The target is a 2Fe-2S iron-sulfur cluster binding domain-containing protein from Vibrio.

Target sequence: MTYKIIIKPSNVEFTCDSGQTILSAAIEQGIMLPFRCKVGACMTCICKMIEGDVEYQLEPMLTNKERQQGWIFPCQAYAKSHLILTFEE

Starting binder sequence: GPNSGAYAAILAKNGEKEFEEVRRAYMQMVAEDPDLLEKWAELVEEDPDAADDIIDGMYEKVKDYVDPNLKELAKEMARRIIELAVAVLKKQR

Co-folded model of the target and the binder:
């Protein structure tokens, strides 16, 4: 499955295959997202998912409150739907 | 999944403030030298028996920035960080 990812408010768009992380897809397509550790340990990649659904292979280092508020780690997250994301929170 | 309960158990023993305090300390350590985490993951992947020593070393780097009463939480979090890093390393191969 291939999903569309839209970054608000810039409206930058790219595609993400279900077999790759959001960050990996962005890198392959020349889209600059923040990262350092690639494993969700430094929170540099963190962003807020406005719409959509993601899954992880290993539980992310997020509290239940943060997960409910829509915080995700693009370096670990796999898209399960089309996504709308923002880095301005 | 098999890891879905790991942070729930940590949070159940400790509050969100304690979890966030320890996470912030490791965030700072990793942000200062991201390549160090990758090197540790390579060592553990090649020799799983090194994991406890690597975890102890990670804790030593952050111990001055966390409440001493959170030592168990800090070591549990270090173990999860290394597990994540090893998993990422294995996918790149």
């Amino acid at each position: 499955m291939t999903y569309k990812i839209i970054i608000k408010p810039s409206n930058v768009e790219f595609t993400c295959d279900s077999g790759q992380t959001i960050l990996s897809a962005a890198i392959e397509q020349g889209i600059m997202l923040p990262f350092r550790c690639k494993v969700g340990a430094c929170m540099t990649c963190i962003c807020k998912m406005i719409e959509g659904d993601v899954e992880y292979q290993l539980e992310p280092m997020l509290t239940n409150k943060e997960r409910q508020q829509g915080w995700i780690f693009p370096c670990q997250a796999y898209a399960k739907s089309h996504l709308i994301l923002t880095f301005e929170e | 999944g098999p890891n879905s309960g790991a942070y729930a158990a940590i949070l159940a023993k400790n509050g969100e403030k304690e979890f966030e305090e320890v996470r912030r300390a490791y965030m700072q350590m990793v942000a200062e030298d991201p390549d160090l985490l990758e090197k540790w993951a390579e060592l553990v992947e090649e020799d799983p028996d090194a994991a406890d020593d690597i975890i102890d070393g990670m804790y030593e780097k952050v111990k001055d920035y966390v409440d001493p009463n959170l030592k168990e939480l800090a070591k549990e979090m270090a173990r999860r960080i290394i597990e994540l890093a090893v998993a990422v390393l294995k996918k790149q191969r």

Every structure and effect described here is a computed prediction, and none has been measured.

Q: In the starting binder, Glu16 rests against target Thr63, and Lys91 hydrogen-bonds to target Gln57 and Tyr78. Should Glu16→Lys + Lys91→Leu be considered a predicted gain-of-binding variant?

A: No, predicted binding is about neutral, and the starting design remains the incumbent. Lys16 sits near the like charge of target Lys65, while Leu91 forms no hydrogen bonds and only grazes target Gln57. Neither original side chain appears essential, though the pairing could mask opposing effects.

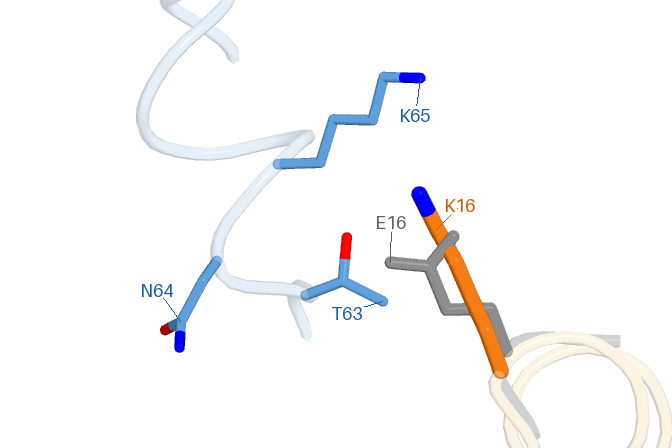
Glu16→Lys near target Thr63, Asn64 and Lys65, with the old side chain gray, the new one orange and target residues blue. Throughout, dashed lines are the polar contacts of just the one model drawn; a bond that most other predictions lack is treated as absent in the text.

Q: Binder Tyr7, in helix 1, lies against target Glu59, Pro60 and Met61 and makes a backbone hydrogen bond to Glu59. Binder Leu84, in helix 5, touches target Leu58 and Met61. How is Tyr7→Val + Leu84→Met expected to change binding?

A: It boosts predicted binding, and this design becomes the incumbent. Val7 gives up only the Pro60 contact, and binder Gly5 and Ala8 add backbone hydrogen bonds to target Glu59. Met84 meets target Val39, Gly40 and Met61. The smaller valine may let the backbone settle around Glu59, but neither substitution can be credited alone.

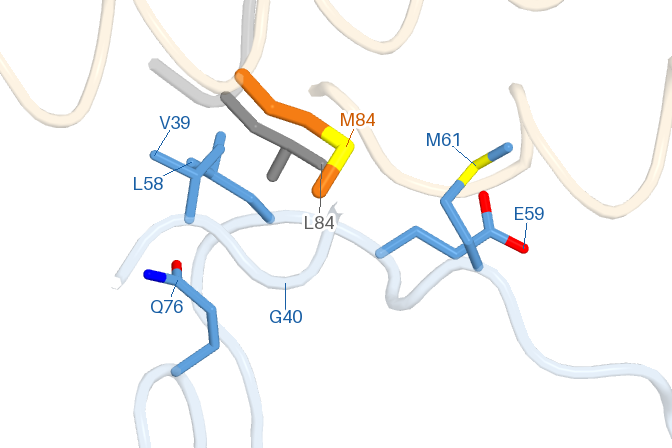
Leu84→Met among target Val39, Gly40, Leu58 and Met61.

Q: Binder Val7 now touches target Glu59 and Met61. Is Val7→Phe predicted to be harmful or helpful to the complex?

A: Harmful in the model, so valine stays. Phe7 keeps the backbone hydrogen bond and reaches target Pro60, as tyrosine did. The added contact does not explain the decline, though a large ring may fit this spot less comfortably than a compact side chain.

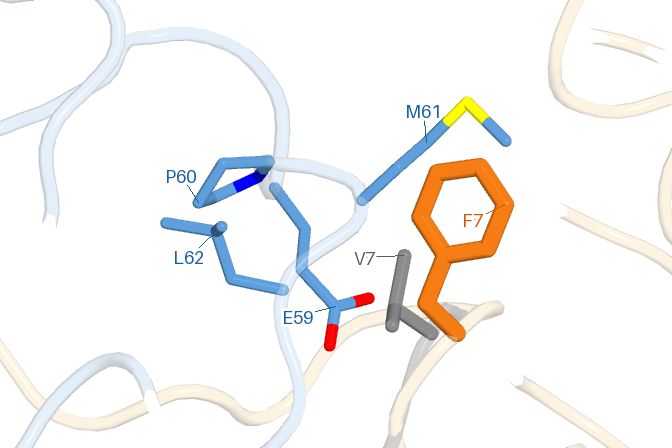
Val7→Phe beside target Glu59, Pro60 and Met61.

Q: Binder Arg23, in helix 2, lies along target Met43 and Met61, hydrogen-bonds to the Met61 backbone and forms a salt bridge with target Glu66. Is Arg23→Glu predicted to be affinity-enhancing, affinity-reducing or affinity-neutral?

A: Strongly affinity-reducing by prediction, and Arg23 is kept. The model can no longer place the binder reliably. Glutamate cannot donate the hydrogen bond and would face target Glu66 with a like charge, which probably undoes a central anchor.

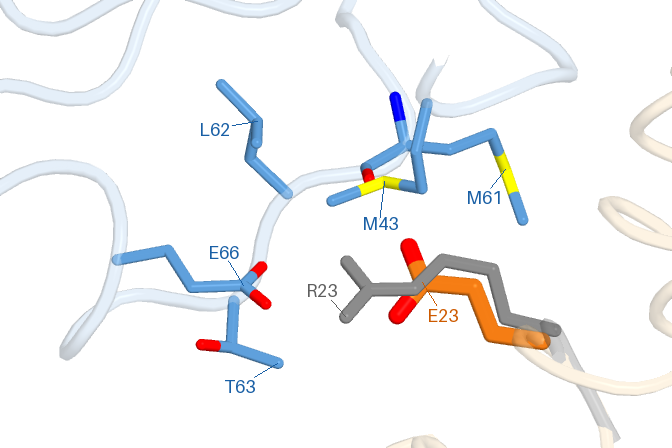
Arg23→Glu near target Met43, Met61 and Glu66.

Q: Binder Phe19, one helical turn earlier, covers target Met61 and Thr63. Does the model make Phe19→Leu a gain-of-binding variant?

A: No, it loses a great deal of predicted binding, and the incumbent stands. No dependable binding arrangement emerges. Leucine is still hydrophobic, so the size and flat shape of the ring probably matter, either against the target or in supporting the binder's own helices.

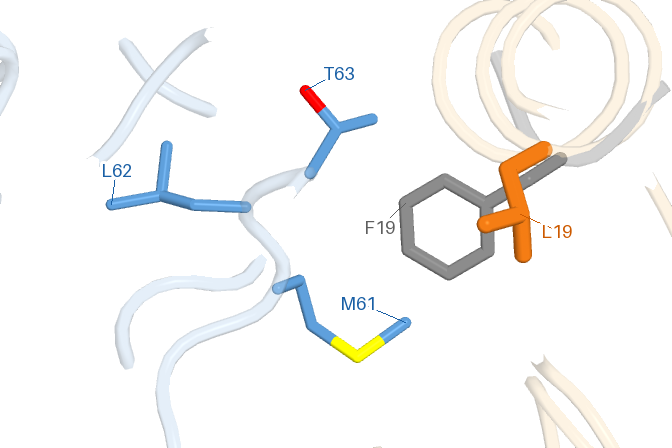
Phe19→Leu, overlaid on the earlier design's pose, with target Met61, Leu62 and Thr63.

Q: Binder Arg80, in helix 5, hydrogen-bonds to the backbone of target Glu59. What is Arg80→Tyr expected to do to binding?

A: It boosts computed binding, and Tyr80 joins the incumbent. Tyrosine preserves the hydrogen bond and adds packing against target Glu59 and Met61, while binder Ile81 also comes into contact with Met61. The likely advantage is that one side chain now supplies both a polar tip and a broad nonpolar face.

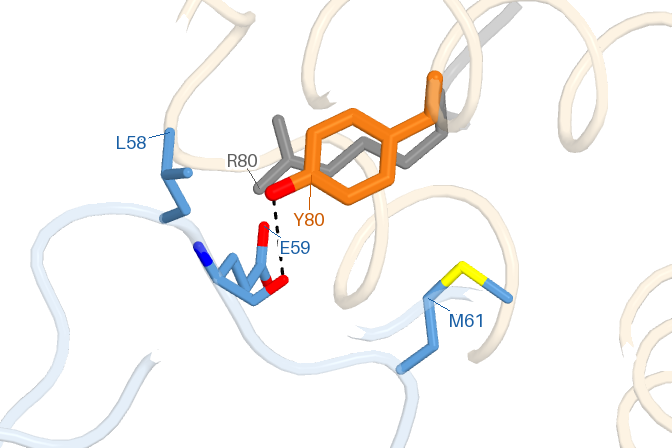
Arg80→Tyr beside target Leu58, Glu59 and Met61.

Q: Binder Ala85, further along helix 5, touches target Val39. Would Ala85→Glu help or harm the modelled complex?

A: It harms the predicted complex and is dropped. Glu85 still touches target Val39 but gains no polar partner. Holding a carboxylate against a hydrophobic side chain probably costs hydration with nothing in return.

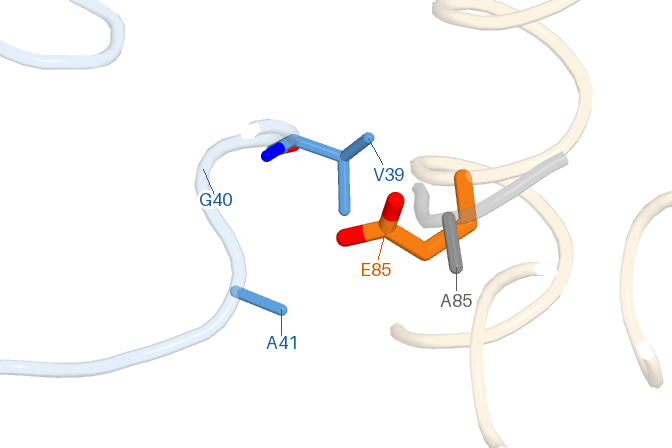
Ala85→Glu next to target Val39, Gly40 and Ala41.

Q: Binder Glu16 rests on target Thr63, and binder Ile81 on target Met61. In which category of predicted affinity does Glu16→Trp + Ile81→Val fall?

A: Affinity-reducing, by a large predicted margin, so neither substitution is kept. The binder's placement becomes too uncertain to read contacts from. Tryptophan might crowd the region around target Thr63, or the shorter valine might leave a gap beside target Met61. This design cannot separate the two possibilities.

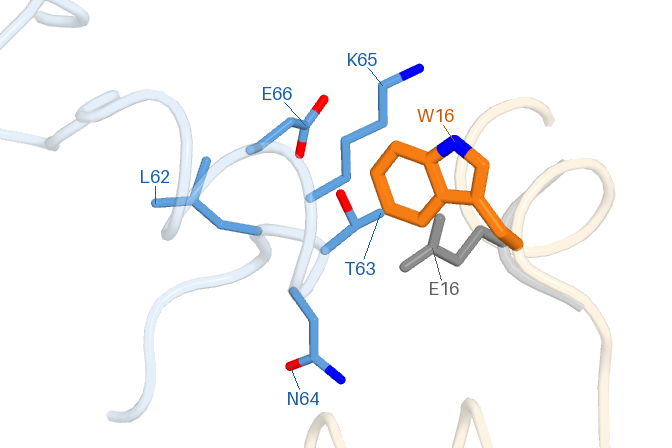
Glu16→Trp, overlaid on the earlier design's pose, with target Thr63, Asn64, Lys65 and Glu66.

Q: Binder Leu11, in helix 1, contacts target Thr63. Should Leu11→Ile count as a gain of binding in the prediction?

A: No, modelled binding is essentially neutral, and leucine remains. Ile11 makes the same contact with Thr63. The two residues match in size and hydrophobicity, and this position seems indifferent to where the side chain branches.

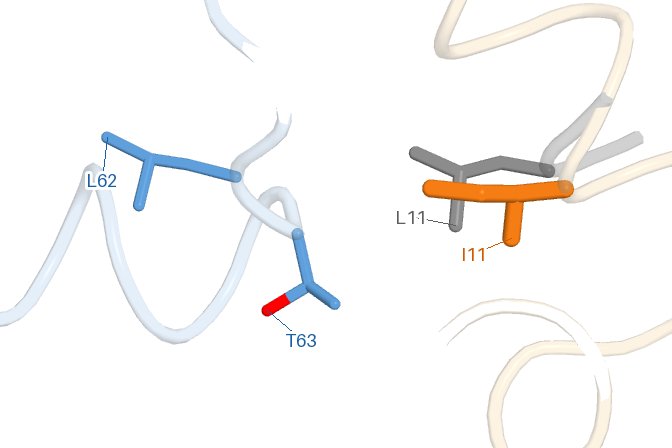
Leu11→Ile beside target Leu62 and Thr63.

Q: Binder Phe19 still spans target Met61 and Thr63. How does Phe19→Asn change predicted binding?

A: It erodes predicted binding severely, and Phe19 stays. As with leucine, the model finds no trustworthy placement. A nonpolar and a polar replacement give the same result, which suggests that their shared feature, the missing aromatic ring, is what counts.

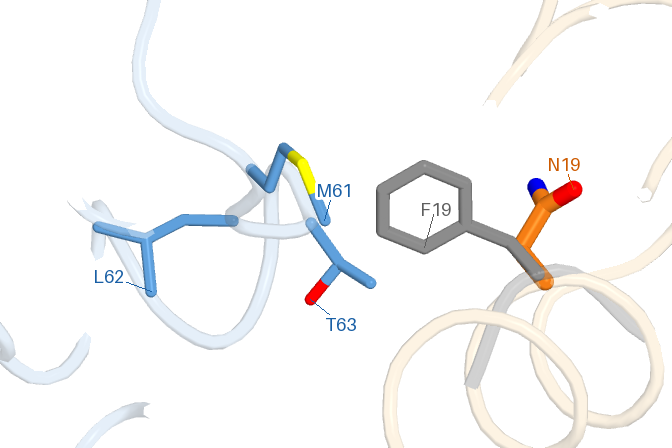
Phe19→Asn, overlaid on the earlier design's pose, with target Met61, Leu62 and Thr63.

Q: Binder Val88, near the end of helix 5, sits against target Val39. Is Val88→Trp computed to be helpful or harmful?

A: Harmful in the computed complex, so the incumbent is unchanged. Trp88 keeps the Val39 contact and extends to target Lys38. The contacts alone do not account for the loss, but so bulky a ring may sit awkwardly against this target loop.

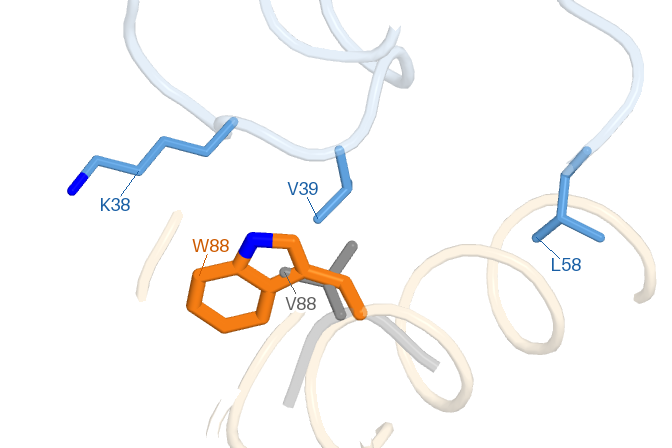
Val88→Trp near target Lys38, Val39 and Leu58.

Q: Binder Met27, in helix 2, meets target Ala41, Cys42, Met43 and Met61. Does the prediction class Met27→Phe as affinity-enhancing, affinity-reducing or affinity-neutral?

A: Affinity-enhancing in the model, and Phe27 is carried forward. It touches the same four target residues, and elsewhere binder Glu16 gains a hydrogen bond to the backbone of target Asn64. A rigid, wholly nonpolar ring may fill this sulfur-rich patch more snugly than flexible methionine does.

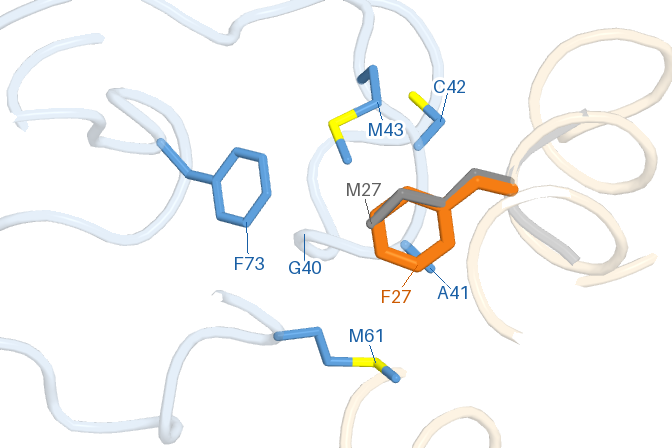
Met27→Phe against target Ala41, Cys42, Met43 and Met61.

Q: Binder Arg23 retains its packing on target Met43 and Met61, its hydrogen bond to the Met61 backbone and its salt bridge to target Glu66. Is Arg23→Lys expected to be a gain-of-binding variant?

A: No, it loses predicted binding, though less than glutamate did, and arginine stays. Lys23 keeps the salt bridge, the hydrogen bond and the Met61 packing, but no longer touches target Met43. Positive charge seems to do much of the work, with arginine's longer reach and flat guanidinium group supplying the rest.

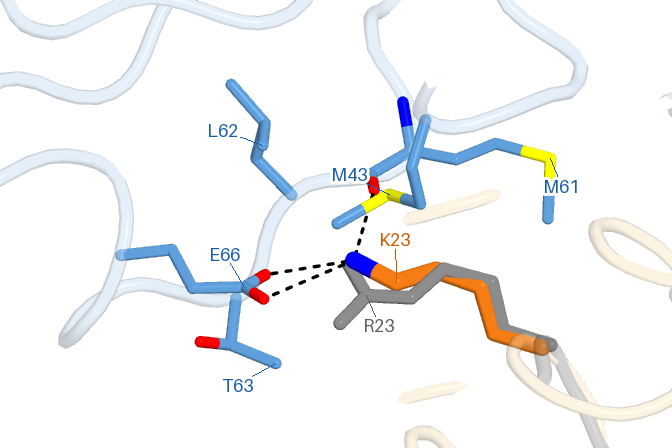
Arg23→Lys near target Met43, Met61 and Glu66.

Q: Binder Phe27 lies on target Ala41, Cys42, Met43 and Met61. What effect on binding is predicted for Phe27→Glu?

A: It erodes modelled binding sharply and is not adopted. Glu27 touches target Cys42 and Met43 but loses Ala41 and Met61. A charged group is probably costly to bury on this nonpolar surface, and it covers less of it than either methionine or phenylalanine.

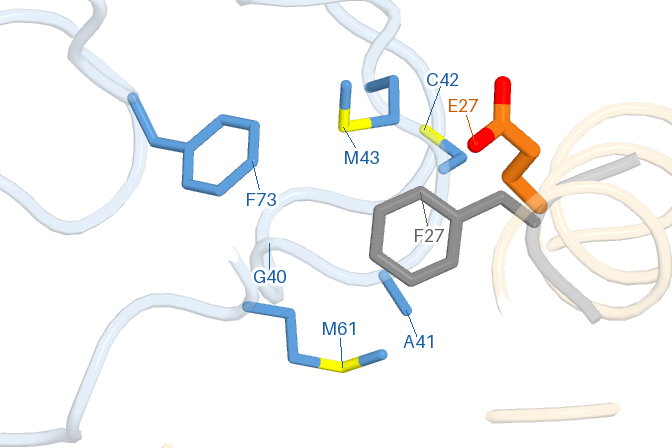
Phe27→Glu with target Ala41, Cys42, Met43 and Met61.

Q: Binder Ala31, in helix 2, makes a backbone hydrogen bond to target Arg36, and binder Ala85 now only brushes target Val39. Is Ala31→Glu + Ala85→Met likely to help or harm the predicted complex?

A: Neither; the prediction is roughly neutral, and both alanines remain. Glu31 keeps the backbone bond and adds a hydrogen bond to target Thr44, while Met85 packs against target Val39. However, binder Val30 loses contact with target Cys37, and binder Leu37 with target Val39, so gains and losses may cancel.

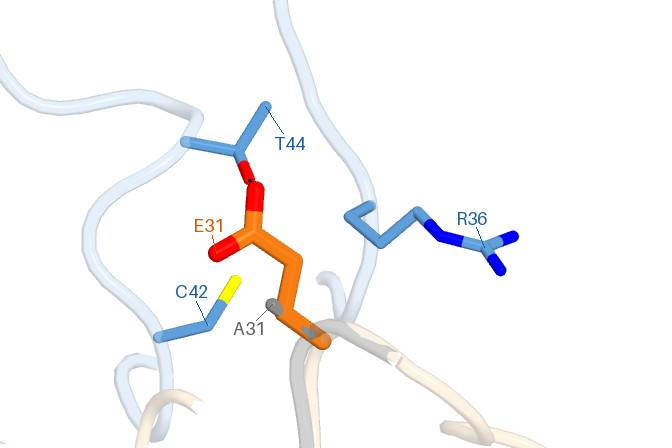
Ala31→Glu near target Arg36, Cys42 and Thr44.

Q: Binder Phe27 covers target Ala41, Cys42, Met43 and Met61, and binder Leu37, in helix 3, touches target Val39. How should the predicted affinity effect of Phe27→Tyr + Leu37→Thr be categorised?

A: Greatly affinity-reducing in the model, so the incumbent holds. Tyr27 loses target Ala41 and Met61, just as glutamate did, while Thr37 still reaches target Val39. The tyrosine hydroxyl may be unwelcome in this patch, but threonine also brings a polar group to a hydrophobic contact, and either could be responsible.

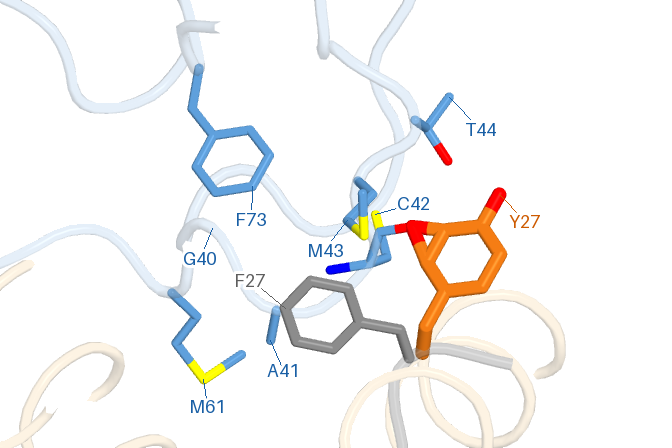
Phe27→Tyr with target Ala41, Cys42, Met43 and Met61.

The best design overall carries Tyr7→Val + Arg80→Tyr + Leu84→Met + Met27→Phe. It is predicted to bind far better than the starting design, and its interface is modelled with confidence.

Final binder sequence: GPNSGAVAAILAKNGEKEFEEVRRAYFQMVAEDPDLLEKWAELVEEDPDAADDIIDGMYEKVKDYVDPNLKELAKEMARYIIEMAVAVLKKQR

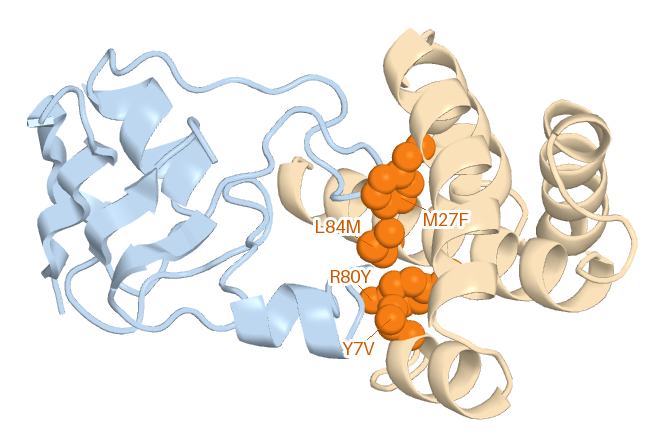
The final complex, with the target pale blue, the binder pale orange and the side chains that differ from the start as orange spheres.

The predictions favor a binder that encloses target Met61 in mostly nonpolar side chains, here at binder positions 7, 19, 23, 27, 77, 80, 81 and 84. Helix 2 holds the most sensitive of these. Position 19 favors phenylalanine over target Met61 and Thr63. Position 23 favors arginine, which ties together target Met43, the Met61 backbone and Glu66. Position 27 favors a nonpolar side chain across target Ala41, Cys42 and Met43, with phenylalanine the best of those tried.

Target Glu59 is met by backbone hydrogen bonds from binder residues 5 to 8, with compact valine preferred to phenylalanine at 7, and by tyrosine at 80, which both hydrogen-bonds and packs. Around target Val39, the models favor small or medium nonpolar residues, such as the binder's Leu37, Ala85 and Val88. Binder positions 11, 31 and 91 look more tolerant, although the last two were changed only in pairs.

The predictions argue against negative charge at binder positions 23, 27 and 85, against removing the ring at 19, and against large aromatic residues at 7 or 88, where touching more of the target does not bring better modelled binding.